# Side-chain chemistry at a nanobody interface with a Tenacibaculum HPt domain-containing protein

A helical surface that mixes hydrophobic side chains with acids, lysines and histidines poses a double problem. A binder must cover the nonpolar groups without stripping water from charges for which it offers no partner. Here the surface belongs to an HPt domain-containing protein from Tenacibaculum, and the binder is a 124-residue nanobody (VHH).

Target sequence, possibly one domain of the protein: MKKLPDLSKFDEICDNDADFKNQMINILKKEFPNEQKLFYESFEAKKYKETAEIVHKLKHKVNLLNLEDGYLLASEFEKKLLNGSIELSDDFIDILTKIEQFLKKI

Starting nanobody: AVQLQASGGGFVQPGGSLRLSCAASGFPFSVYGMGWFRQAPGKEREFVSYIRQSSKNTYYADSVKGRFTISRDNSKNTVYLQMNSLRAEDTATYYCAKAEQFGGSPEEEDYAYWGQGTQVTVSS

The structures and the effects judged at their interfaces are all computational predictions, not measurements. Numbering is sequential along each chain and follows no antibody scheme. Every mutation is in the binder, and each mutant is built from and compared with the working design, the best design up to that point.

## CDR1 and the target helix bearing Q23 and E31

S30H/Y32R has a predicted effect on binding: probable impairment. In the working design, binder S30 hydrogen-bonds to target Q23, and binder Y32 both rests against target E31 and hydrogen-bonds to it. Arginine could in principle pair with that glutamate, but the mutant cannot be placed reliably on the target, so no such pair is established.

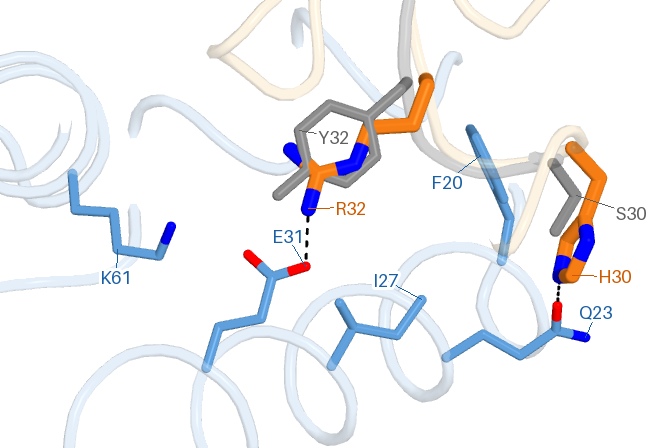
Y32R and S30H near target Q23, I27 and E31, with old side chains in gray, new ones in orange and target residues in blue. Each close-up shows one of several predicted models, with close polar atoms joined by dashes; the text counts only contacts that most of the models share.

For Y32W/Y113W, our model estimates diminished binding. The two binder tyrosines hydrogen-bond to target E31 and, from CDR3, target K57, respectively. Tryptophan remains aromatic but adds bulk and lacks the hydroxyl. Either difference could matter, although the mutant's binding geometry is too uncertain to tell.

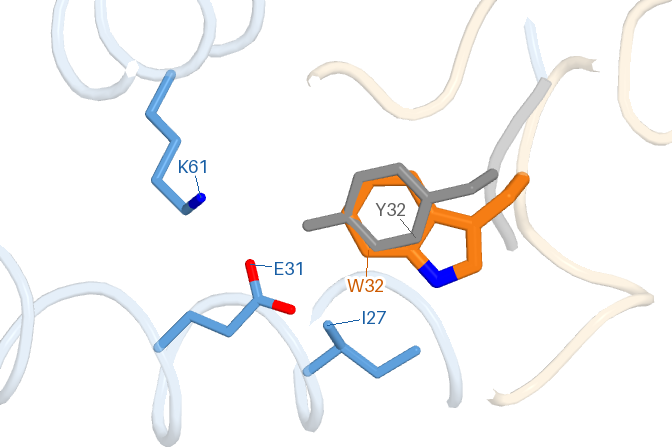
Y32W with target I27, E31 and K61.

V31A/Y32H probably leaves the modelled binder holding the target less tightly. Binder V31 lies against target Q23, M24 and I27, and alanine offers less surface to that largely nonpolar patch. Histidine, meanwhile, has a shorter reach than tyrosine. No dependable complex emerges, and the two effects cannot be separated.

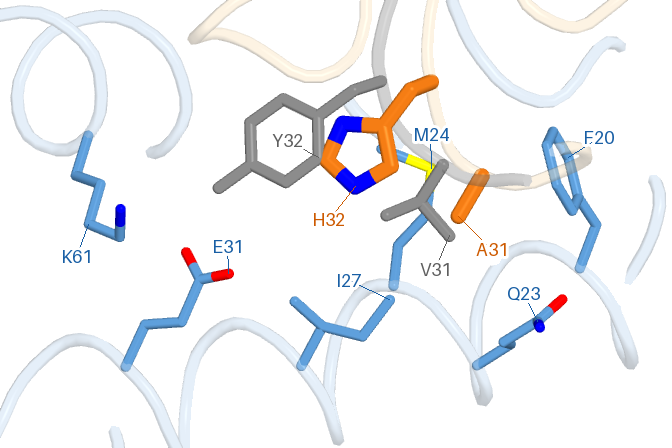
V31A and Y32H with target Q23, M24, I27 and E31.

## CDR2 and CDR1, from target I13 to E31

V31L/R52N/Q53H/N57K is flagged for a possible loss of predicted affinity. Before mutation, binder R52 grazes target E12 and I13, binder Q53 contacts target I13 and hydrogen-bonds to its backbone, and binder N57 hydrogen-bonds to target D15. The mutant alters all three along with the CDR1 valine, and its position on the target is unresolved.

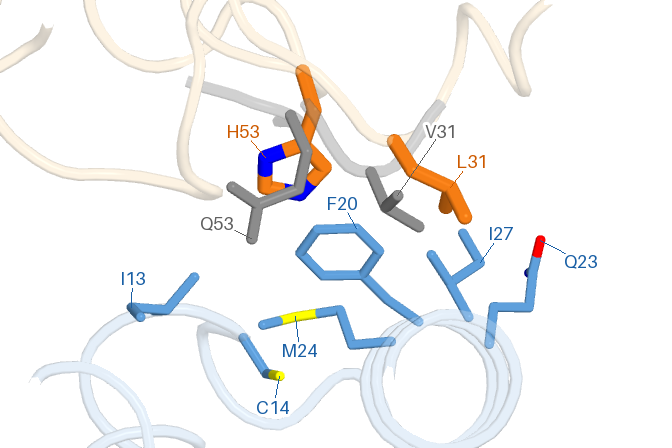
V31L and Q53H with target I13, F20, Q23 and M24.

The Q53Y/D110H mutant is predicted to engage the target less strongly than the working design does. A bulky ring replaces the glutamine that bonds to the backbone of target I13, while CDR3 gives up an acid lying at the edge of target H60. Without a trustworthy structure, neither mutation can be singled out.

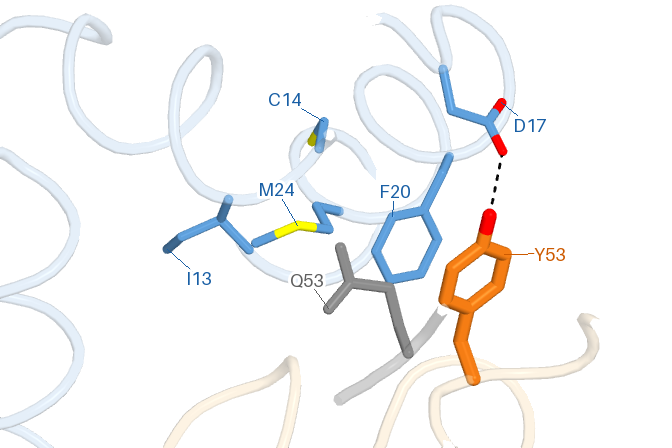
Q53Y with target I13, C14, D17 and F20.

Given Y32N, the model expects diminished binding. Asparagine can form hydrogen bonds, but it may be too short to reproduce the tyrosine's contact with target E31; its own contacts are undetermined. This single mutation suggests that the shape and reach of tyrosine suit the position, consistent with the arginine, tryptophan and histidine mutants. The starting sequence remains the working design.

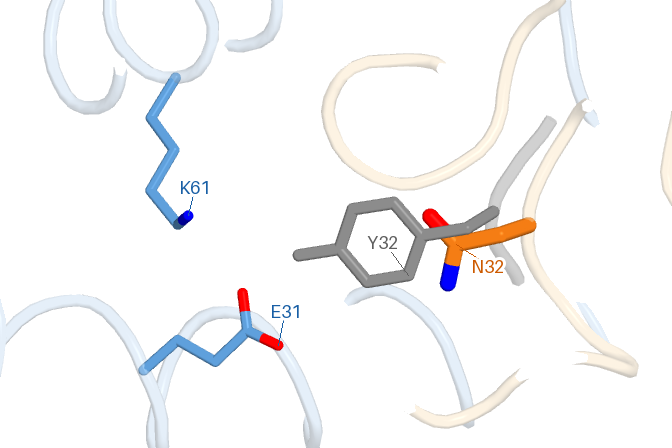
Y32N with target E31 and K61.

## CDR3 and CDR2, from target H56 and K61 to the D15 loop

N57K/G103L/E107D/E109R, as modelled on the target: probable improvement. Binder E109 makes a backbone hydrogen bond to target H56, whereas R109 lies against that histidine and forms a salt bridge with target E78. Binder L103 reaches target I13, where glycine has no stable contact. Binder D107 only brushes target H56, and binder K57 loses the asparagine's bond to target D15.

The nanobody also shifts. Its Y32 and F102 now meet target I27, and its Q101 hydrogen-bonds to target K61. Binder P28 and V31 lose contact with target I27 and M24, respectively, and binder Y32 loses its hydrogen bond to target E31. The new ion pair and nonpolar packing are plausible sources of the gain, but neither is isolated. All four mutations enter the working design.

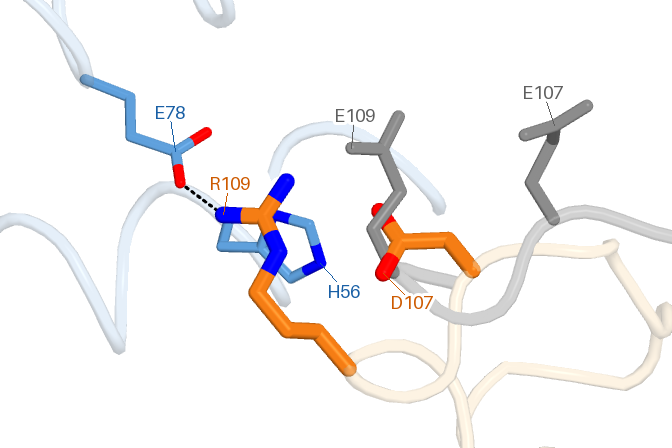
E109R and E107D with target H56 and E78.

Our model estimates that Q101S weakens binding. Binder Q101 lies along target H60 and reaches target K61. Serine is presumably too short to do both, although the mutant yields no reliable arrangement in which to check this.

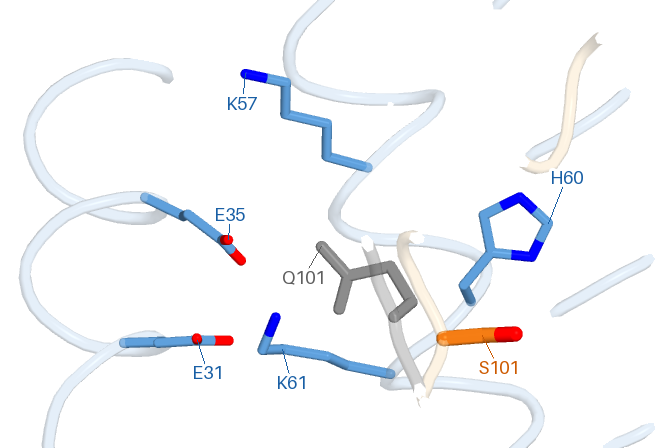
Q101S with target K57, H60 and K61.

S54R/L103Q probably loosens the binder's predicted hold. Where binder S54 only skims target D15, R54 contacts target D17 and F20 and forms a salt bridge with the aspartate. Binder Q103 still touches target I13, but binder Q101 loses its bond to target K61. The cost of setting a polar amide against isoleucine may outweigh the new ion pair, though the arginine could also be at fault.

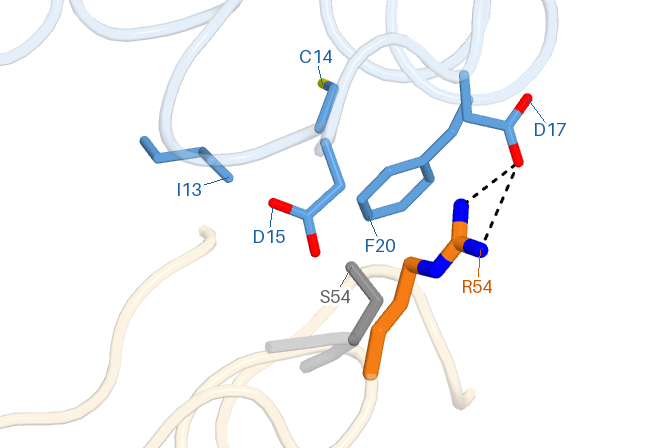
S54R with target D15, D17 and F20.

E100G/Q101E is flagged for a possible large loss of computed affinity. Binder E100 has only marginal contact with target K57, while binder Q101 engages target H60 and K61. The mutant has no well-defined placement. Glycine may make CDR3 too flexible, or the acid may be poorly placed in this context; the pair does not distinguish these explanations.

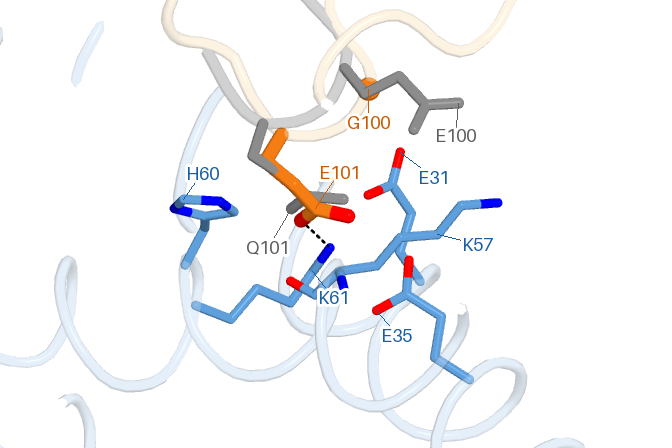
Q101E and E100G with target E31, E35, K57, H60 and K61.

## The middle of CDR3 and target N63 and L64

The G104Y mutant is computed to engage the target more strongly than the working design does. Neither glycine nor tyrosine makes a persistent target contact here, so the effect appears indirect. Binder L103 gains contacts with target N63 and L64, and binder R52 forms a salt bridge with target E12. In exchange, binder Y32 leaves target I27 and binder Q101 loses its bond to target K61. Replacing a flexible glycine may favor a loop conformation that seats the neighboring leucine better. G104Y is carried forward.

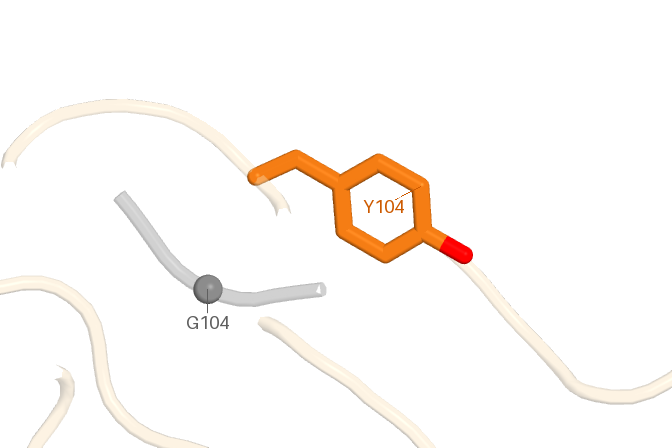
G104Y, with no target residue near enough to be drawn.

Given L103I, the model expects weaker binding. Binder L103 spans target I13, N63 and L64, whereas isoleucine retains only the last of these. The two side chains are similar in size and hydrophobicity, so shape is the likely cause: branching nearer the backbone seems to fill this site less well.

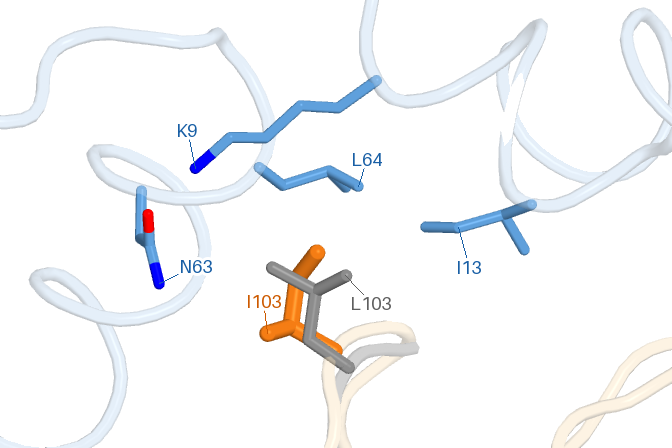
L103I with target K9, I13, N63 and L64.

## Binder position 101, target K61 and the CDR2 edge

The prediction for S55G/Q101E is probable improvement. Binder E101 keeps the glutamine's contact with target H60 and adds a salt bridge to target K61, despite the like charges of target E31 and E35 nearby. Binder position 55 has no lasting target contact before or after, but glycine could alter the CDR2 backbone, so the credit cannot be assigned. Both mutations join the working design. Glutamate at 101 is evidently acceptable in this setting, which points to E100G or the different background as the cause of the earlier large loss.

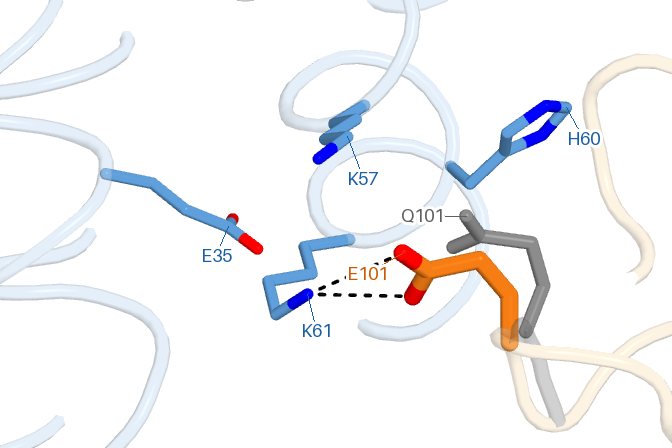
Q101E with target E35, K57, H60 and K61.

Our model estimates that R52S/E101Q leaves binding essentially unchanged. The salt bridges to target E12 and K61 both disappear, as does a hydrogen bond from binder S54 to target D15, while binder Q101 still rests on target H60. These losses do not explain the neutral result. The ion pairs may contribute little net energy once desolvation and nearby repulsion are counted. The working design keeps R52 and E101.

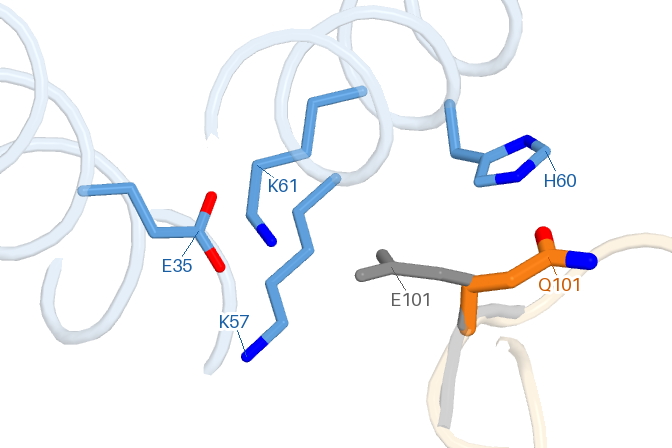
E101Q with target E35, K57, H60 and K61.

V31I/R52N/Q53H/E101Y probably leaves the modelled binder attached far less tightly. Binder I31 preserves the valine's contacts with target F20 and Q23. However, binder N52 loses target E12, and binder H53 keeps target F20 but loses I13. Binder Y101 lies against target K57 and H60, with no salt bridge to K61. Binder S54 also loses its bond to target D15, and binder L103 its contact with target N63. The large decline may reflect losses accumulating across two loops.

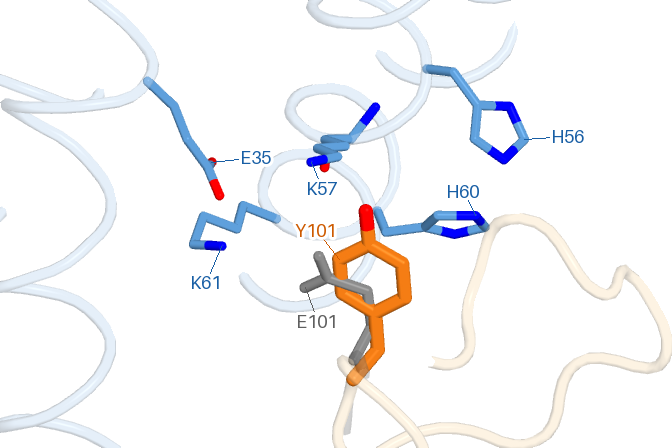
E101Y with target H56, K57, H60 and K61.

E101D is flagged for a possible loss of predicted affinity. Aspartate retains both the contact with target H60 and the salt bridge with target K61, and it is no longer close to target E31 and E35. The contacts therefore do not account for the result. Together with the serine and glutamine mutants, it suggests that side-chain length matters more here than charge.

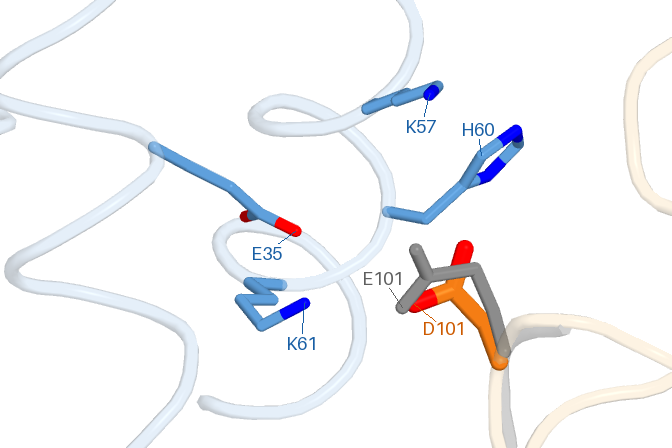
E101D with target E35, K57, H60 and K61.

## The whole interface

The best design overall carries S55G/N57K/Q101E/G103L/G104Y/E107D/E109R. Its predicted binding is far better than that of the starting nanobody, and its interface is modelled with moderate confidence.

Final nanobody: AVQLQASGGGFVQPGGSLRLSCAASGFPFSVYGMGWFRQAPGKEREFVSYIRQSGKKTYYADSVKGRFTISRDNSKNTVYLQMNSLRAEDTATYYCAKAEEFLYSPDERDYAYWGQGTQVTVSS

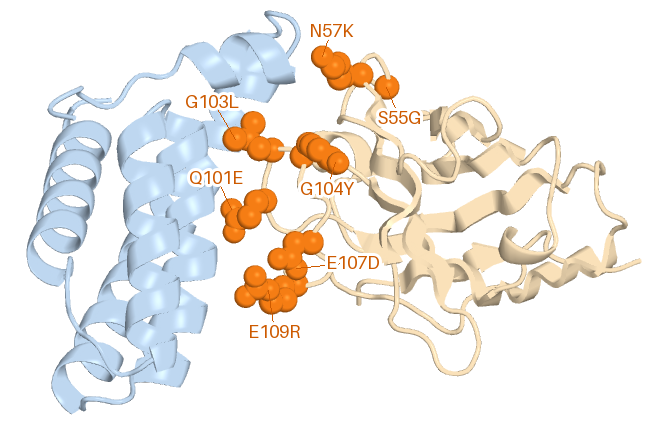
The final complex, with the target in pale blue, the binder in pale orange and side chains that differ from the start as orange spheres.

The predictions favor a nonpolar center supplied by CDR3, with binder F102 against target M24, I27 and L64, and a leucine at binder 103 against target I13, N63 and L64. Tyrosine is preferred to glycine at binder 104, apparently for its effect on the loop. Binder V31 and Q53 extend the packing around target F20.

Around this center, the favored design has a polar side chain of glutamate or glutamine length at binder 101, lying on target H60. Binder R109 pairs with target E78 beside H56, and binder D110 hydrogen-bonds to target H56 and H60. In CDR2, binder S54 and K56 engage target D15 and binder R52 pairs with target E12, although that last pair appears dispensable, at least alongside E101Q.

The predictions disfavor shortening binder 101 to serine or aspartate, placing isoleucine at binder 103 and, in the starting orientation, replacing binder Y32. Glycine at binder 100, glutamine at 103 and aromatic rings at 53 also warrant caution, though they appear only in combined mutants. Overall, the predictions reward side-chain fit more consistently than additional salt bridges.